# Substitutions in a minibinder against a Roadblock/LAMTOR2 domain protein

One glutamate on a strand of the target, a Roadblock/LAMTOR2 domain-containing protein from a Chloroflexota bacterium, does double duty: it hydrogen-bonds to the binder's backbone and packs against two of its aromatic residues. The 66-residue starting binder pairs its third strand with this target strand and lays its helix along a target helix.

Target: MIQRDRSQALDETLRRLGLVAEGVKTCVVLNDDGFPIAAYTASGSPERDDDPLNAAQVAAVAARLTGQAERTLGRLAQGDMGRLVLEGEHGTLLNCPAGDATLALVIEKGASMGHVMFAAQKAAAEIESILARG

Starting binder: DEKIRIYFENNDPFVAVSEDGIVIYIVNKKKMPAEDFSEEELEEIEELMRPIIEEFREFLEEFREQ

The two are predicted to dock like this:
């Protein structure tokens, strides 16, 4: 019961995030080992196995990029990493801490990044609370 | 090798910018005092950021193929 309830709560949190944050194509929650434990893909996005935006591919890229960024910040002795934002011509990858977990979002070009970041911060706080239910 | 510009503002996130316009922001959880980095430190940061930019660029190419 408890494990299943947490999974459902994470799925609901991601679904709400995807609905309120226009432009989010995929979002995933990664545990502290870098494995996906919840995912959401926007309706209109391809859900094919070969889709580069599927949860497993996004999780792998987000985990690797976050680890590299943390190493960079550690080399600079500049404290703990908070958000990591990677913006490109065709989209953005946003990574937010959610307690010991990470919330990663793939965001399409043209999205309101202020709105998306605000929604993501709220979702990350919910995720942290859900995972703390133990 | 591609030139990567590194910026710091007010102990805010450092920013790495590639020649083709990829921008990476790394935001600390806690503001830290501003420091001037040595030329050697800036070169080290650039080399650490290069693989991050390259991996993200490859990820974006998969977007474009949609």
């Amino acid at each position: 019961m408890i494990q299943r309830d947490r999974s459902q709560a994470l799925d609901e949190t991601l679904r709400r995030l995807g609905l309120v944050a226009e432009g989010v194509k995929t979002c995933v929650v990664l545990n502290d080992d870098g494995f996906p434990i919840a995912a959401y893909t926007a309706s209109g996005s391809p859900e094919r196995d070969d889709d580069p935006l599927n949860a497993a591919q996004v999780a792998a890229v987000a985990a690797r990029l976050t680890g590299q960024a943390e190493r960079t910040l550690g080399r600079l002795a500049q404290g703990d990493m908070g958000r990591l934002v990677l913006e490109g011509e065709h989209g953005t990858l946003l990574n937010c801490p959610a307690g010991d977990a990470t919330l990663a979002l793939v965001i399409e070009k043209g999205a309101s990044m202020g709105h998306v970041m605000f929604a993501a911060q709220k979702a990350a706080a919910e995720i942290e609370s859900i995972l703390a239910r133990g | 090798d591609e030139k990567i510009r590194i910026y710091f503002e007010n102990n805010d996130p450092f920013v790495a910018v590639s020649e083709d316009g990829i921008v990476i922001y790394i935001v600390n959880k806690k503001k830290m005092p501003a420091e001037d980095f040595s030329e050697e430190e800036l070169e080290e940061i650039e080399e650490l950021m290069r693989p991050i930019i390259e991996e993200f660029r490859e990820f974006l190419e998969e977007f474009r193929e949609q």

All structures and binding effects here are computed, not measured. Every substitution is in the binder, and each mutant is compared with the parent sequence, the best design so far.

## Asn28→Asp/Lys29→Phe/Met32→Arg

Problem: What comes of rearranging charges where the binder's pairing strand ends?

Solution: The mutant is expected to reduce affinity. Asp28 trades a hydrogen bond to target Gln78 for a salt bridge with Arg83. Phe29 leaves target Asp80, Met81 and Pro97 for Leu76 and Ala77, while Arg32 bonds to the helix backbone. Backbone bonds to target Asp80 and Gly82 disappear, suggesting that the pairing frays.

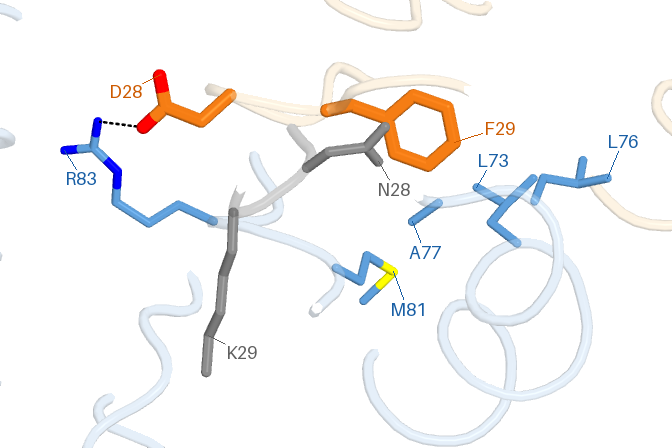
Lys29→Phe and Asn28→Asp near target Leu76, Ala77 and Arg83, with old side chains gray, new ones orange and target residues blue. The close-ups each come from a single predicted structure, whose polar contacts are dashed; the text counts only contacts that most of the models share.

## Ile24→Val/Glu55→Asp/Phe56→Leu

Problem: How do smaller relatives fare in the strand and helix?

Solution: A large drop in affinity is expected, and no reliable pose emerges. In the parent sequence, Ile24 and Phe56 both cover target Leu86, while Glu55 forms a salt bridge with target Arg64. Smaller side chains may fall short of these partners.

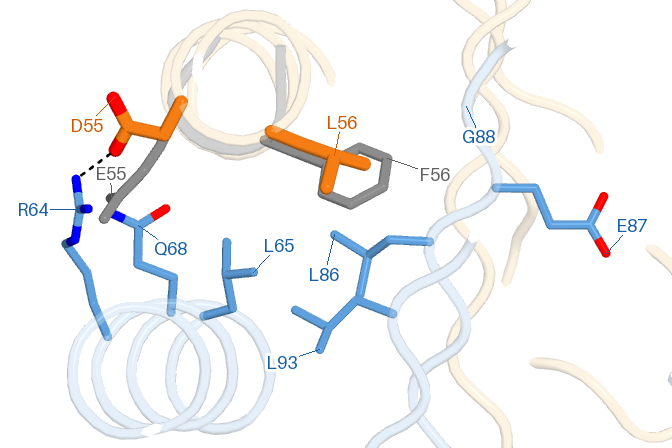
Phe56→Leu and Glu55→Asp beside target Arg64, Leu65 and Leu86.

## Ile22→Asn/Ile24→Met/Glu55→Pro

Problem: What follows from replacing two strand isoleucines and putting proline in the helix?

Solution: These substitutions are expected to reduce affinity sharply, leaving the pose uncertain. Ile22 only grazes the target, but Ile24 rests on target Leu86, and both replacements lack the branching that favors strands. Pro55 cannot form the salt bridge and may distort the helix.

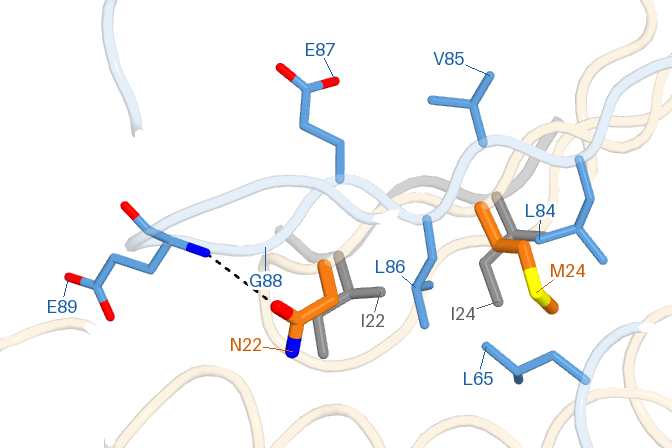
Ile24→Met and Ile22→Asn near target Leu86, Glu87 and Gly88.

## Ile24→Asn/Tyr25→Lys/Leu60→Met

Problem: What does a more polar strand do alongside a helix methionine?

Solution: Expected affinity falls steeply, with no dependable model of the complex. The original Ile24 and Tyr25 cover target Val85, Leu86 and Glu87, and Leu60 lies against target Gly88 and Gly91. Polar replacements on the strand plausibly bury that surface poorly.

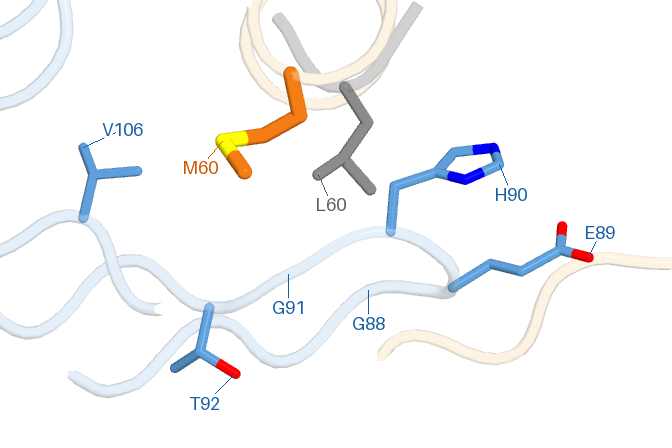
Leu60→Met by target Gly88, His90 and Gly91.

## Ile26→Val/Glu44→Val/Phe59→Trp

Problem: How do two valines combine with a larger helix ring?

Solution: Affinity is expected to stay about the same. Val26 keeps target Leu73 but loses Met81, and Val44 replaces a salt bridge to target Arg75 with packing. Trp59 retains target Val61 and Val106, leaves Leu53 and hydrogen-bonds to the Pro52 backbone. Gains and losses may cancel, and the parent sequence stays.

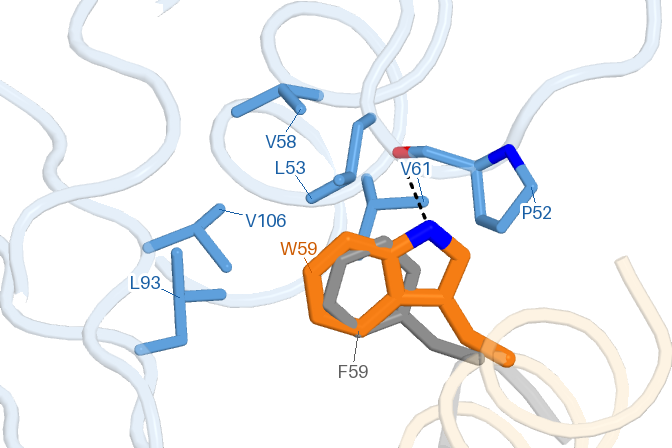
Phe59→Trp among target Pro52, Val61 and Val106.

## Tyr25→Lys/Met32→Lys/Phe59→Leu

Problem: What happens when two aromatics and a loop methionine are exchanged?

Solution: This mutant is expected to reduce affinity greatly. Lys25 keeps its backbone bond to target Val85 but loses the ring's packing on Val85 and Glu87. Lys32 merely brushes target Gln78, and Leu59 holds Val61 without Leu53 or Val106. Thinner packing in three places is the likely cause.

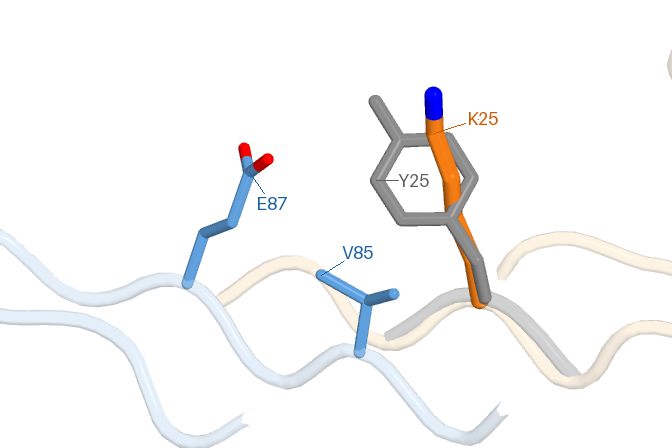
Tyr25→Lys opposite target Val85 and Glu87.

## Val23→Ser/Glu44→Ser/Leu60→Phe

Problem: How does the binder respond to two serines and an added ring?

Solution: Much weaker binding is predicted, without a trustworthy pose. Serine favors strands less than Val23, whose backbone bonds to target Glu87, and cannot reproduce Glu44's salt bridge to target Arg75. Phe60 might also crowd the target's glycine-rich turn.

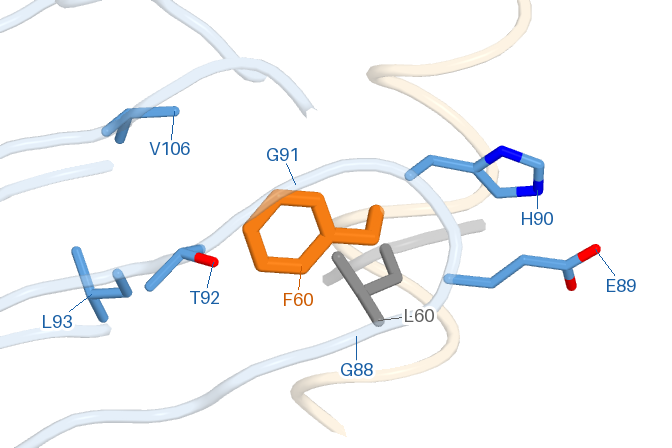
Leu60→Phe at the turn containing target Gly88, His90 and Gly91.

## Phe14→Arg/Val27→Arg/Ile52→Leu

Problem: What is the effect of two strand arginines and a reshaped helix side chain?

Solution: The expected loss of affinity is large, and the binder cannot be placed reliably. Arg14 puts charge where phenylalanine covers target Thr72 and Leu76, and Arg27 could repel target Arg83. Replacing Ile52, which meets target Gln68 and Ala69, is chemically milder, though its share is unknown.

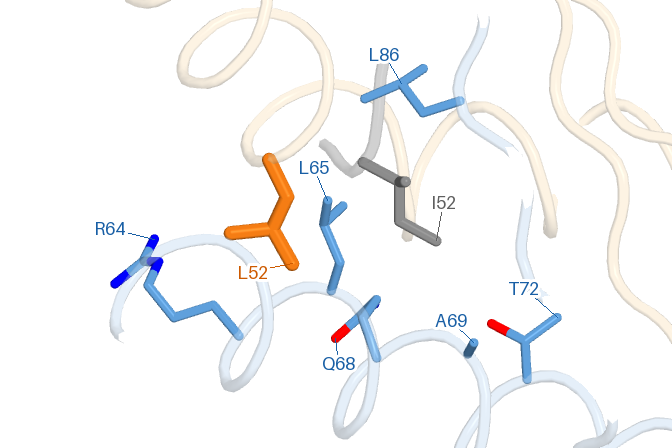
Ile52→Leu near target Gln68 and Ala69.

## Tyr25→Lys/Val27→Ile/Leu48→Ile

Problem: How does a strand lysine fare with two isoleucines?

Solution: Reduced affinity is expected. Lys25 now forms a salt bridge with target Glu87 but again lacks tyrosine's packing. Ile27 preserves valine's contacts, whereas Ile48 scarcely reaches target Thr72 and Arg75, which leucine covers. The charge pair apparently cannot repay the lost packing.

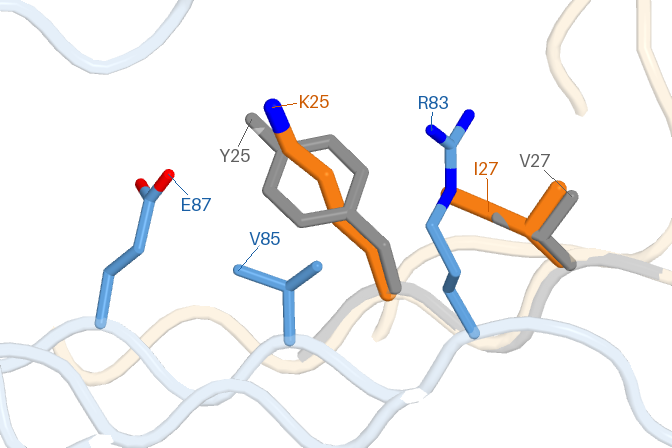
Val27→Ile and Tyr25→Lys facing target Arg83, Val85 and Glu87.

## Asn28→Ala/Phe37→Tyr/Leu60→Met

Problem: What results from changing the strand's end, a loop ring and the helix together?

Solution: The combination is expected to enhance affinity and becomes the parent sequence. Ala28 gives up the hydrogen bond to target Gln78 and packs on Leu73. Tyr37, unlike phenylalanine, packs on target Leu76 and bonds to its backbone, probably through the added hydroxyl. Met60 shifts from target Gly88 to His90, keeping Gly91. Binder Phe8 also settles on target Leu76 and Gln78. Better coverage of this helix end may explain the gain, but no substitution is isolated.

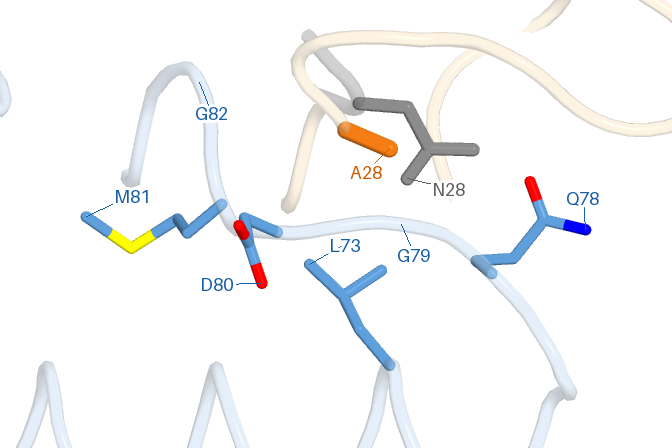
Asn28→Ala near target Leu73 and Gln78.

## Ile26→Phe/Leu48→Tyr/Glu62→Asp

Problem: What do two new rings and a shorter acid do?

Solution: They are expected to reduce affinity severely. Phe26 adds target Leu84 to its partners, but Tyr48 keeps only Arg75, and Asp62 exchanges a hydrogen bond to target Gln57 for packing on Pro52. Binder Phe8, Ala28 and Met32 each lose a contact, so the added bulk may displace neighbors.

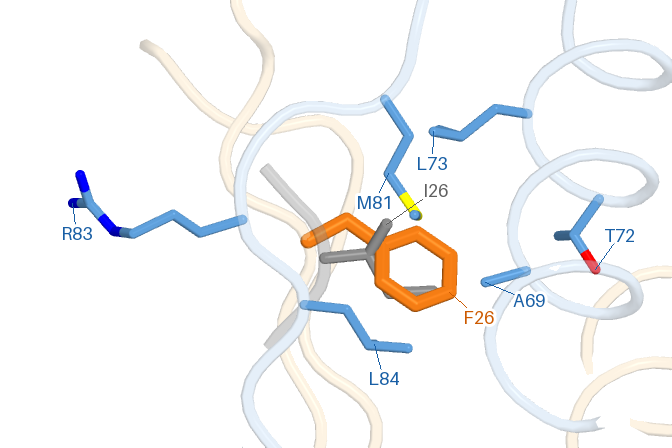
Ile26→Phe among target Ala69, Thr72, Leu73 and Leu84.

## Val27→Ile/Glu62→Arg/Phe63→Ala

Problem: How does a larger strand residue combine with a remodelled helix end?

Solution: Enhanced affinity is expected, and all three substitutions enter the parent sequence. Ile27 keeps the backbone bonds to target Gly82 and Arg83. Arg62 packs on target Pro52 instead of bonding to Gln57, while Ala63 retains Leu53 but releases target Lys25, His90 and Val106. These contacts do not explain the gain.

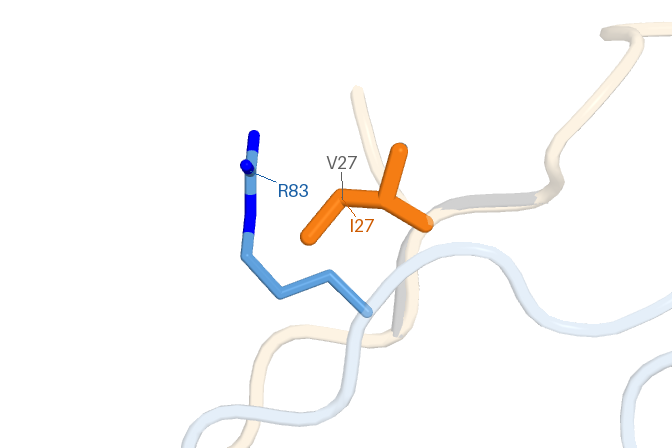
Val27→Ile against target Arg83.

## Val23→Thr/Met32→Lys/Met49→Leu

Problem: What follows from a strand threonine and replacing two methionines?

Solution: Expected affinity declines. Thr23 preserves the backbone bond to target Glu87. Lys32 still packs on target Gln78 but loses its backbone hydrogen bond there, and Leu49 hardly reaches target Thr72, which methionine covers. Both methionines may fit better than their replacements.

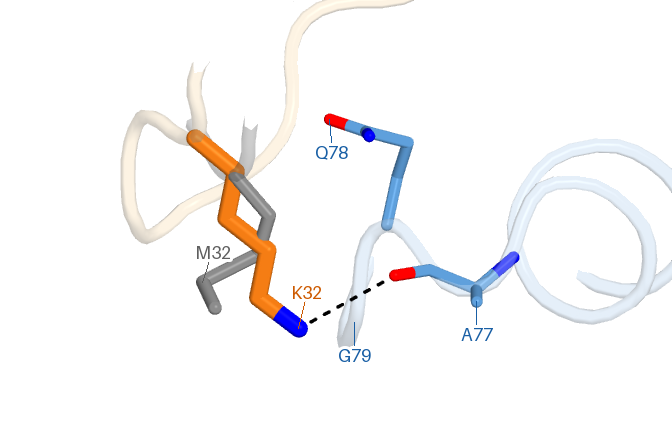
Met32→Lys beside target Ala77, Gln78 and Gly79.

## Leu48→Glu/Glu55→Ser/Phe59→Ile

Problem: What does moving an acid along the helix and removing a ring do?

Solution: The mutant is expected to reduce affinity. Glu48 gains a salt bridge to target Arg75 and a hydrogen bond to Gln68. However, Ser55 offers target Arg64 only a hydrogen bond and leaves Leu65, Ile59 loses target Val106, and Tyr37 loses its backbone partner. The new polar contacts seem insufficient compensation.

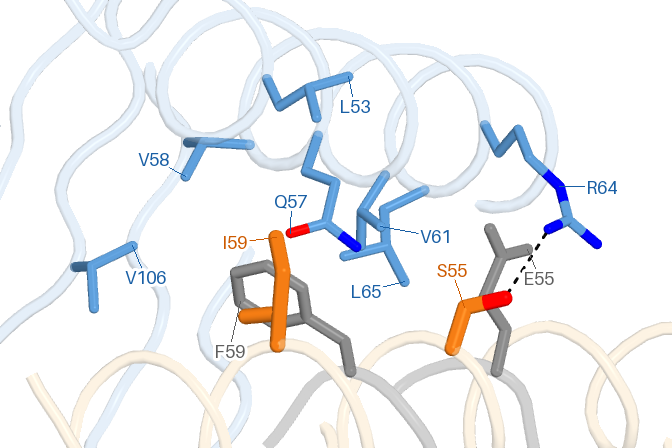
Phe59→Ile and Glu55→Ser near target Val61, Arg64 and Val106.

## Met32→Lys/Glu55→Ala/Gln66→Asn

Problem: How does a loop lysine fare with shorter helix and terminal residues?

Solution: Here the prediction is for lower affinity. Lys32 again loses the hydrogen bond to target Gln78, and Ala55 touches target Arg64 without a salt bridge. Asn66 has no steady partner, but glutamine's contact is already faint, so the first two substitutions are likelier causes.

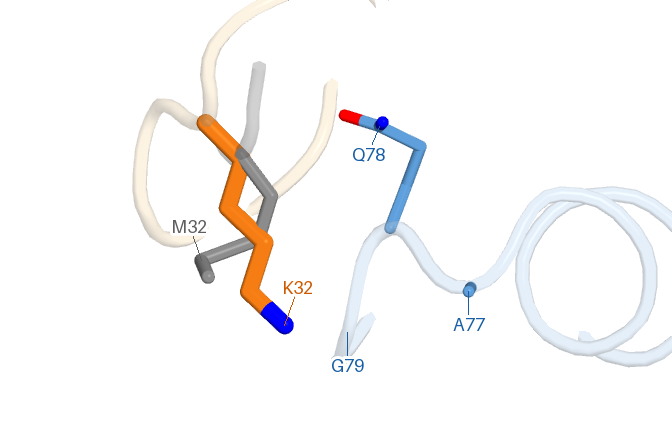
Met32→Lys at the loop containing target Gln78.

## Phe8→His/Ile22→Val/Phe59→Trp

Problem: What comes of exchanging two rings and trimming a strand residue?

Solution: Together they are expected to reduce affinity. His8 abandons target Leu76 and Gln78, while Val22 remains peripheral. Trp59 adds target Leu53, Val58, Leu93 and a bond to the Pro52 backbone. Since Trp59 also appears in a neutral mutant, losing Phe8 is the more plausible cause.

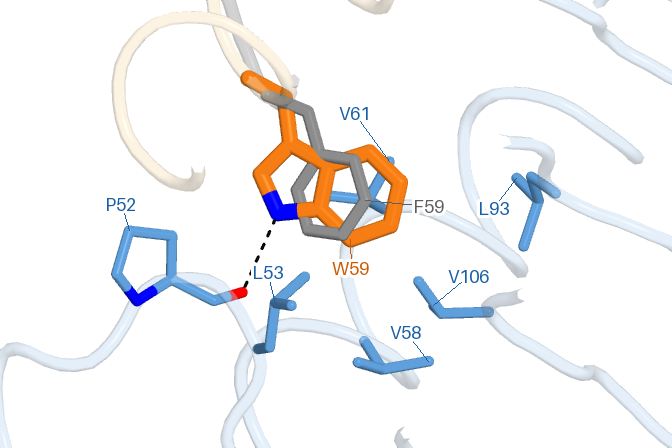
Phe59→Trp among target Leu53, Val58, Leu93 and Val106.

## Val23→Leu/Ile45→Leu/Leu48→Asn

Problem: What do two leucines and a helix asparagine change?

Solution: A marked reduction in affinity is expected. Leu23 adds packing on target Glu87, but Leu45 keeps only Leu76, losing Thr72 and Arg75. Asn48 hydrogen-bonds to target Arg75 instead of packing on it, and touches Thr72. Binder Phe8 and Phe14 also lose contacts, suggesting that the cluster over the target helix loosens.

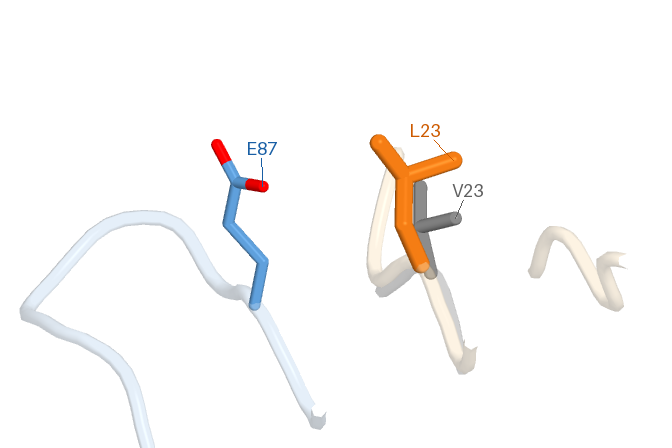
Val23→Leu next to target Glu87.

## What the target wants from a binder

The best design carries Val27→Ile/Asn28→Ala/Phe37→Tyr/Leu60→Met/Glu62→Arg/Phe63→Ala. It has a confidently modelled interface and is expected to enhance affinity greatly over the start.

Final binder: DEKIRIYFENNDPFVAVSEDGIVIYIIAKKKMPAEDYSEEELEEIEELMRPIIEEFREFMERAREQ

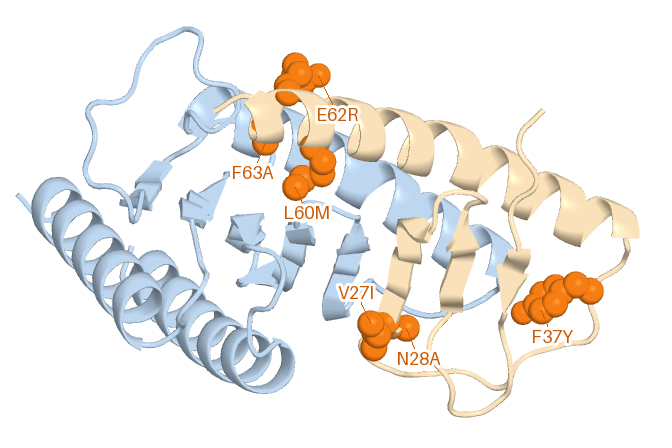
The whole final complex, with the target pale blue, the binder pale orange and side chains differing from the start as orange spheres.

Because substitutions come in groups, preferences at single positions are inferences. The predictions favor a binder strand that pairs with the target backbone from Gly82 to Glu87, with branched hydrophobic residues at binder positions 23, 24, 26 and 27 and tyrosine at 25.

Around target Thr72, Leu73, Arg75 and Leu76, they favor a largely nonpolar cover of binder Phe8, Phe14, Ala28, Ile45, Leu48 and Met49. Binder Tyr37 and Met32 add hydrogen bonds to target Leu76 and Gln78.

Along the binder helix, they favor glutamate at 55 for target Arg64, aromatics at 56 and 59 for target Leu86, Val61 and Val106, and methionine at 60. Position 63 can be small.

The predictions disfavor polar or charged replacements in the middle of the pairing strand, basic residues at binder position 32, shortening Glu55, and trading close packing for a new salt bridge.